What a nanobody needs to bind an Alteromonadales phosphatase

A histidine on a strand, neighbouring a helical surface of acidic, amide and hydrophobic side chains, is the most distinctive residue of this site on a phosphatase from Alteromonadales. The binder was a 114-residue nanobody (VHH), numbered here sequentially along the chain. All structures and binding effects below were computed, and none should be taken as an experimental result.

Target sequence: MPKMLFSIVALITLITTAQASDHGLNTPLPGLKNYQVNNSKMVSSGLPTKNHFEKLKSLGVNKVVDLIPGDRSEQRSLMNSMQLTYHNIAVEWENPTLENFQDYVAIMQQYEQSDGVILTHCRLNWRGAVFTYLYQITHLKTPEEKAKQEMLAIWQPNETWQRFIDDVLAQY

Starting nanobody: QVQLVESGGGLVQAEGSLRLSCLVSGDLSTWLAMGWYRQAPGKQREFVARIFFDGKLEYADSVRGRFTISKDNSKKTLYLQMGSLQPEDTAVYYCRLVAYQAYWGQGTQVTVSS

A model of the two together, with the target as the first chain:
Amino acid sequence: MPKMLFSIVALITLITTAQASDHGLNTPLPGLKNYQVNNSKMVSSGLPTKNHFEKLKSLGVNKVVDLIPGDRSEQRSLMNSMQLTYHNIAVEWENPTLENFQDYVAIMQQYEQSDGVILTHCRLNWRGAVFTYLYQITHLKTPEEKAKQEMLAIWQPNETWQRFIDDVLAQY
Amino acid sequence: QVQLVESGGGLVQAEGSLRLSCLVSGDLSTWLAMGWYRQAPGKQREFVARIFFDGKLEYADSVRGRFTISKDNSKKTLYLQMGSLQPEDTAVYYCRLVAYQAYWGQGTQVTVSS
Repeated sequence: MPKMLFSIVALITLITTAQASDHGLNTPLPGLKNYQVNNSKMVSSGLPTKNHFEKLKSLGVNKVVDLIPGDRSEQRSLMNSMQLTYHNIAVEWENPTLENFQDYVAIMQQYEQSDGVILTHCRLNWRGAVFTYLYQITHLKTPEEKAKQEMLAIWQPNETWQRFIDDVLAQY
Repeated sequence: QVQLVESGGGLVQAEGSLRLSCLVSGDLSTWLAMGWYRQAPGKQREFVARIFFDGKLEYADSVRGRFTISKDNSKKTLYLQMGSLQPEDTAVYYCRLVAYQAYWGQGTQVTVSS
């Protein structure tokens, strides 16, 4: 720091690049249900609006994993028009399955070394909180208490979803 | 729009070999993984093997060393070479593709007699 004595120029260069990435994902997104930054490459939320997706893209999101069952053709068209890579896993609320999680792992692992941020979303981030929790502790070695507190900040899984968690963890 | 058609199943003696094929057609623009699952009568469907877009391979512990998954891009075909077959390998074998969504084939029966 001698100062800027050398001139502020060096200081400014250090600031500009690092600070942009430090604050991007934590920018408030009004109206987006249960938005959560899971790590530097993963965010999760309830169902975004188009304006939410535009903001998320500007923050570095380039891939979307949608856990909502049913007809998602309008969502797929929107994602394509915004040049967001899109995958849909139809996770039935009453019957999440090991295959659902295995598909999630396949998607997340394939993009692990890619640039950009992956959004996992459903309607309220209840499915998303469980899937991001499971991926973090089974494949990313995130400390379980940290990942569990992230999930519990969104909701307490009911009996069906706790059984799903237990079934998945039995395979790892 | 995406279709998966398995073939190559049949009856084989224990310790024998069999090769399954899965012909893939349709829009594969975001495919990430192709693989095989199997389901024995009265049991849950279980993972067997898969190959990722980047060439990474995964196998269930029960088949490691006996089965080999491969893909021929020019024929749009996924293969499962099964060796050292045992009666417990008897199941319906399903091809699966993970792309925009996940897709199943109709399945092909493999029966291993003692």

That histidine is the target's H87. In the starting model, the binder's CDR3 ran along it, with backbone hydrogen bonds from A99 to target H87 and from Y100 to target N88. Binder L32 and V98 lay against target I107, while binder D27 and R96 formed salt bridges with target R76 and D103, respectively. Each variant was built on the running best, initially this design.

1. In silico, the affinity of the L32M, F53N, D54G, Y100L variant fell far below the starting design's. Binder L32 had nestled among target H87, I107, Q110 and Y111, F53 and D54 had been at target Q110, and Y100 had rested on target R76 and Y86. The variant could not be placed reliably. Losing two aromatic rings may have mattered, but no single mutation could be blamed.

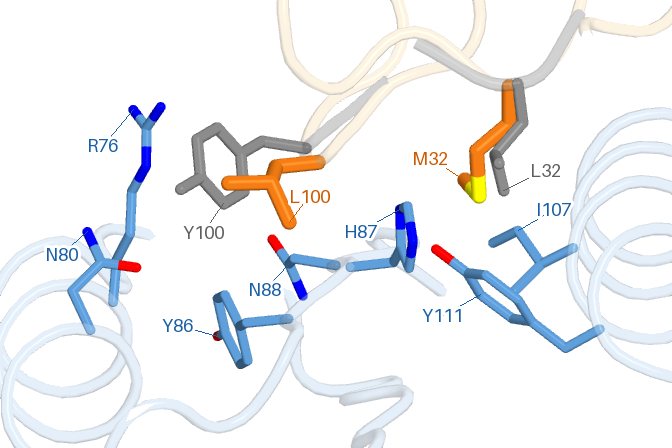
L32M and Y100L laid onto the earlier pose near target R76, H87 and I107, with old side chains gray, new ones orange and target residues blue. In every panel, a dashed line is a polar contact in that particular model; the text counts only contacts that most of the models share.

2. As a variant of the running best, D54H, K56L, Q101E, A102K was predicted to be a much weaker binder, with no dependable model of the complex. Binder D54 had touched target Q110 and Q101 had hydrogen-bonded to target N88, while K56 and A102 were peripheral. Every mutation altered charge, and glutamate cannot donate a hydrogen bond as glutamine can, so several causes were possible.

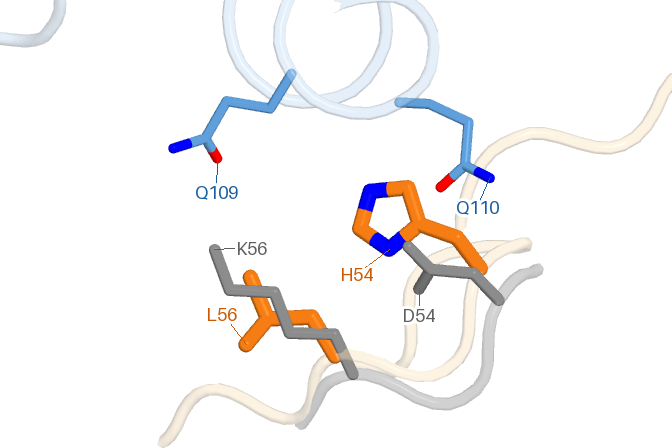
D54H and K56L laid onto the earlier pose beside target Q109 and Q110.

3. The E58T variant, set against the running best, was a far weaker binder in the prediction. Binder E58, in CDR2, had only grazed target Q109, yet with threonine there the binding arrangement became uncertain. So faint a contact does not explain so large a drop.

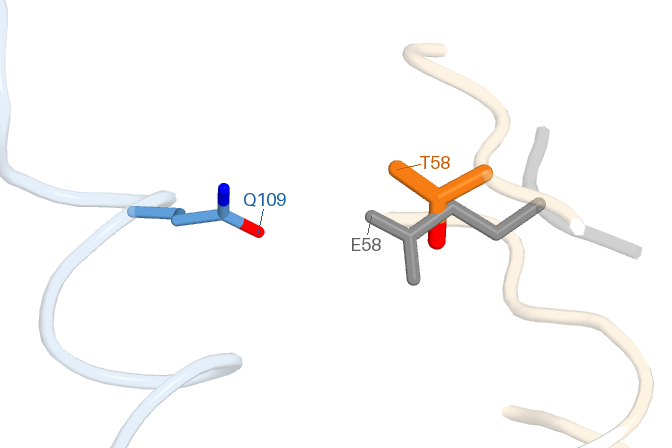
E58T with target Q109.

4. T30L with A99T was a large predicted loss for binding and left the complex poorly defined. Binder T30 had brushed target H87, and A99 had bonded to it through the backbone. A branched threonine might have disturbed that backbone, or the leucine might have crowded CDR1, but the two were not tested separately.

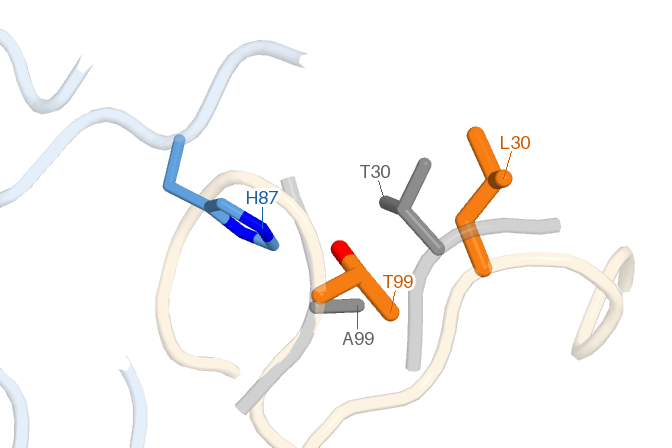
A99T and T30L laid onto the earlier pose around target H87.

5. Carrying L32M, R50Q, D54N and Y100N, the binder was severely impaired in modelled binding relative to the running best. No trustworthy placement emerged. Binder R50 had hydrogen-bonded to the backbone of target Q102, and the other three positions all had contacts at stake too. This variant shared L32M with the first, which was not enough to single out methionine.

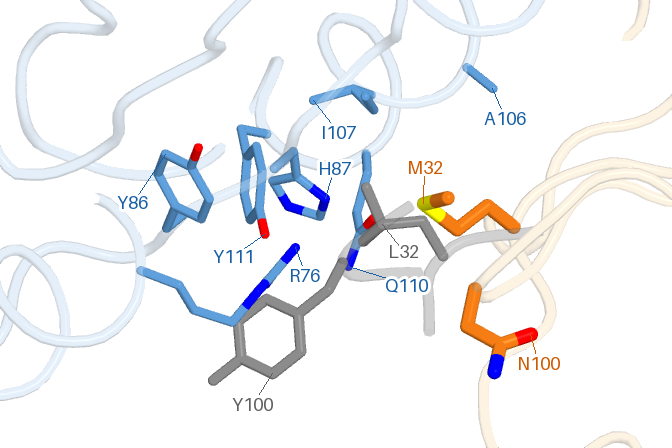
L32M and Y100N with target R76, Y86, H87 and I107.

6. In silico, affinity with L32Y, F52V, A99P and Y100V declined steeply relative to the running best, and the binder's position was unresolved. Binder F52 had covered target A106, which valine would reach less easily. Proline lacks a backbone NH and could have disrupted the pairing with target H87, though that is only one possibility among four mutations.

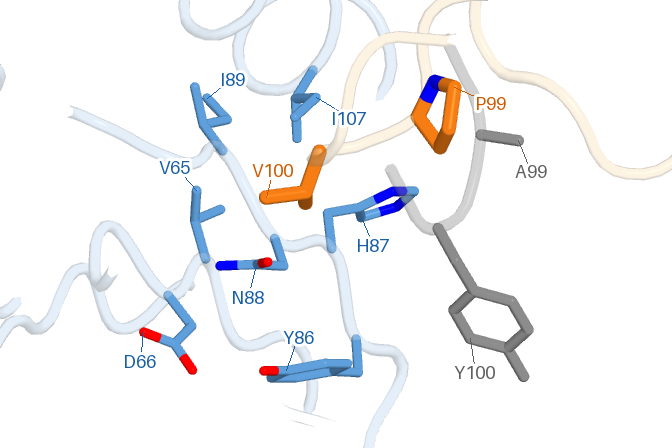
Y100V and A99P laid onto the earlier pose along target Y86, H87 and N88.

7. As a variant of the running best, V98L was a much stronger predicted binder. In CDR3, the valine had sat against target I107, whereas the leucine lay against target D103. Binder R96 gained a salt bridge to target E99, while binder L32, Y37 and F52 gave up contacts with target Y111, Q102 and A106, respectively. The longer side chain seems to have reseated the binder, bringing its arginine to both acids. V98L was carried forward.

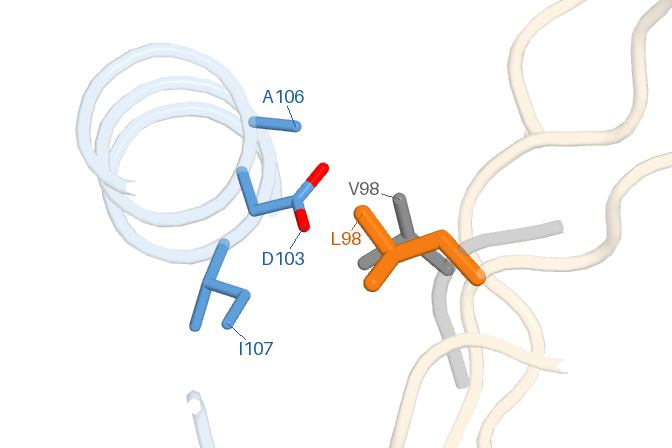
V98L beside target D103, A106 and I107.

8. The F52E, F53E, K56I, L98T variant, set against the new running best, was computed to bind far more weakly and gave no reliable complex. Binder F53 had leaned on target Q110 and L98 on target D103, while F52 and K56 made only glancing contact. Trading hydrophobic side chains for polar ones and adding negative charge plausibly suited this partly acidic surface poorly.

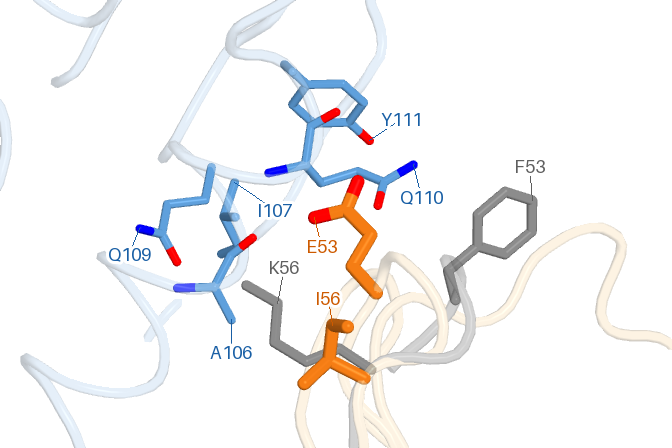
F53E and K56I laid onto the earlier pose near target A106, Q109 and Q110.

9. Y100T was a large loss for predicted binding. The binder's tyrosine had spread over target R76, Y86 and N88, and threonine kept only the backbone bond to N88. Binder D27 lost its salt bridge to target R76, binder Q101 switched its hydrogen bond from target N88 to R76, and binder Y37 met target E99. In this background, the ring apparently supplied packing that threonine could not replace.

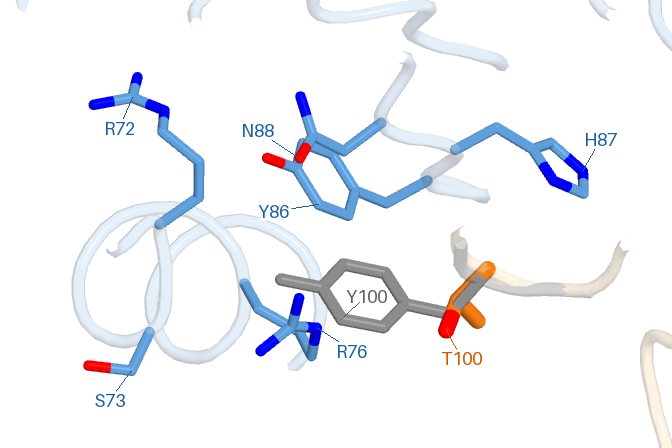
Y100T with target R76, Y86, H87 and N88.

10. Carrying A99Y, the binder was impaired in predicted binding relative to the running best. The backbone bond to target H87 survived, but the ring added no steady contact. Binder Y37 and F52 picked up target E99 and A106, while the salt bridge from binder D27 to target R76 and the hydrogen bond from binder Q101 to target N88 disappeared. With these neighbours, that seems to have been a poor exchange.

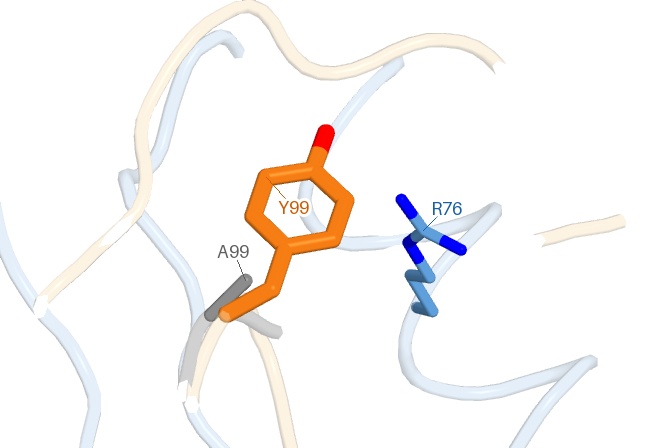
A99Y with target R76.

11. In silico, the F53W, K56D variant's affinity dropped far below that of the running best. Binder F53 had lain against target Q110 and K56 had skimmed target Q109, but the variant had no well-defined placement. Either the larger ring or the charge reversal in CDR2 could have been responsible.

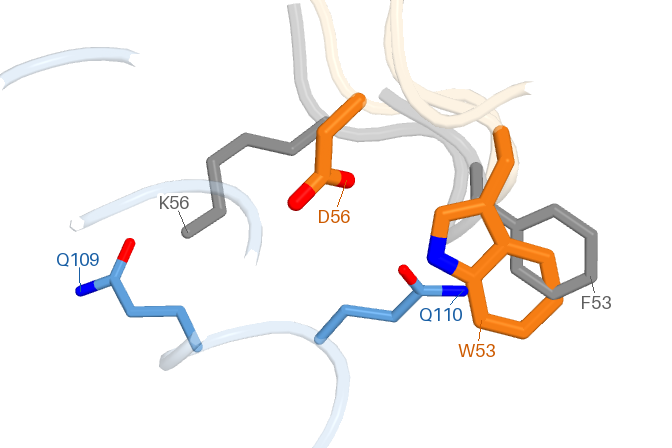
F53W and K56D beside target Q109 and Q110.

12. As a variant of the running best, L32V with A99Y was a stronger binder in the model. Binder V32 kept target I107 and Q110 but exchanged H87 for A106, and binder F52 also settled onto A106. Binder Y99 held the backbone bond to target H87. The D27 salt bridge was lost again, but this time binder Q101 kept its bond to target N88. Since A99Y alone had been a predicted loss, L32V made the difference, perhaps because the smaller side chain left room near H87. Both were carried forward.

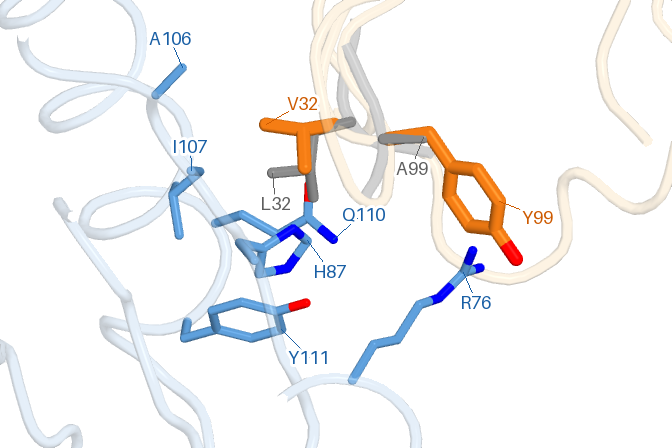
L32V and A99Y with target H87, A106, I107 and Q110.

13. The L98P variant, set against the running best, was expected to be a far weaker binder, and it could not be positioned with any certainty. Proline removed the binder leucine that had rested on target D103. It also restricts the backbone, which may have distorted the adjoining residues that pair with the target strand.

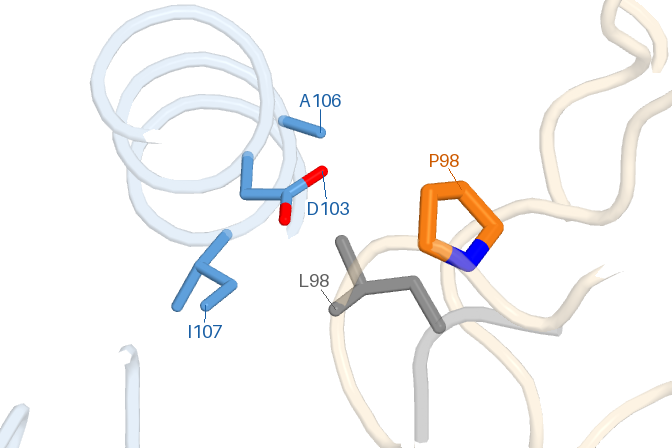
L98P laid onto the earlier pose near target D103, A106 and I107.

14. Y99W with Y100F was roughly binding-neutral in the prediction, and neither was kept. Both backbone bonds, to target H87 and N88, persisted. Binder F100 still covered target R76 and Y86, though it no longer pressed against N88. Neither tyrosine hydroxyl therefore seemed essential.

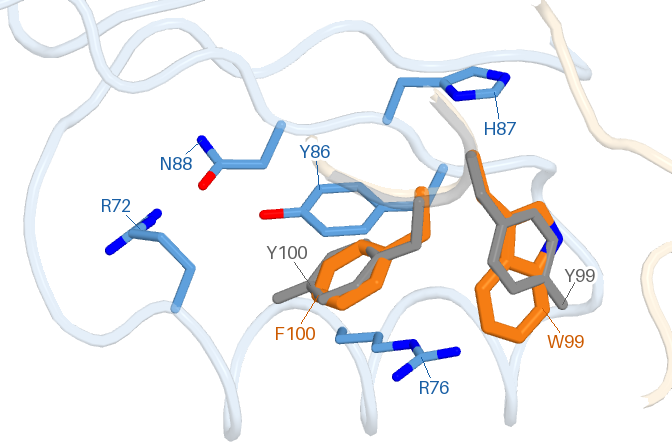
Y100F and Y99W with target R76, Y86, H87 and N88.

15. Carrying T30G, F53W, L57T and A102V, the binder was improved in predicted binding over the running best. Binder W53 stretched across target A106, Q109 and Q110, where phenylalanine had reached only Q110. Binder G30 and V102 were marginal, and T57 made no lasting contact. Binder Y37 hydrogen-bonded to target E99 and L98 reached target I107, while binder V32, Y100 and Q101 lost contacts with target Q110, Y86 and N88, respectively. The broader ring is an appealing explanation, but it was never isolated and had fared badly alongside K56D. All four were carried forward.

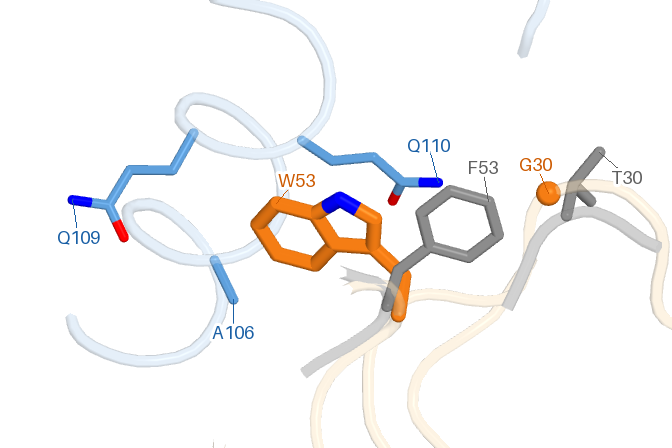
F53W and T30G with target A106, Q109 and Q110.

16. In silico, the E58K, Y100T variant's affinity was on par with the running best, which stayed in place. Binder position 58 had no steady target contact with either side chain. Binder T100 kept both the contact with target R76 and the backbone bond to target N88, and binder Q101 gained a hydrogen bond to R76. The ring may have mattered less once it had left target Y86, although compensation by E58K could not be excluded.

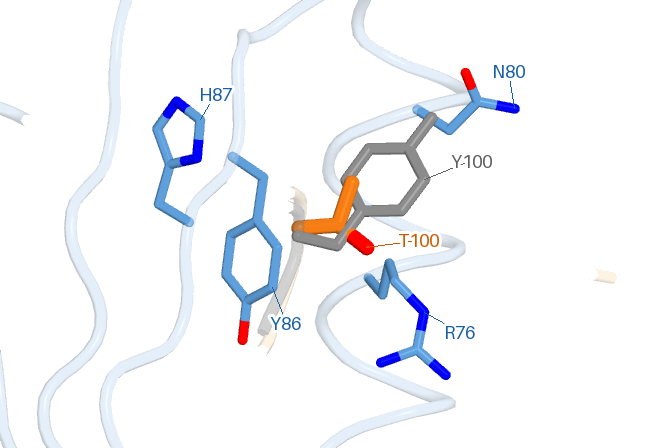
Y100T with target R76, Y86 and H87.

The best design overall was variant 15, carrying T30G, L32V, F53W, L57T, V98L, A99Y and A102V. It was predicted to bind far better than the start, through a confidently modelled interface.

Final nanobody: QVQLVESGGGLVQAEGSLRLSCLVSGDLSGWVAMGWYRQAPGKQREFVARIFWDGKTEYADSVRGRFTISKDNSKKTLYLQMGSLQPEDTAVYYCRLLYYQVYWGQGTQVTVSS

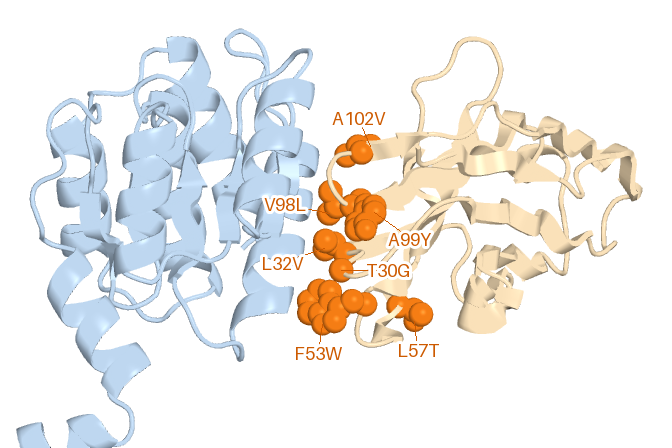
The whole final complex, with the target pale blue, the binder pale orange and side chains that differ from the start as orange spheres.

The predictions favor a binder that pairs its backbone at positions 99 and 100 with target H87 and N88. Side chains there depended on context. Tyrosine at 99 was favorable together with valine at 32, and an aromatic at 100 was the safer choice over target R76, although threonine was tolerated in one background. In the final model, binder Y103 also hydrogen-bonded to target R76, and the starting salt bridge from binder D27 was dispensable.

On the helical surface, the predictions favor leucine at binder 98 against target D103 and I107, the only mutation that helped by itself. They also favor a compact valine at 32 against target A106 and I107, and aromatics at 52 and 53 over target A106, with W53 extending to Q109 and Q110. Target Q110 also bonded to the backbone of binder W31. The target's acids were served by binder R96, bridging E99 and D103, and by binder Y37, hydrogen-bonding to E99.

The models argue against proline at binder 98 and, less directly, against replacing the CDR2 aromatics with acidic or small residues. Peripheral positions deserve caution too, since E58T caused a large predicted loss at a residue that hardly met the target.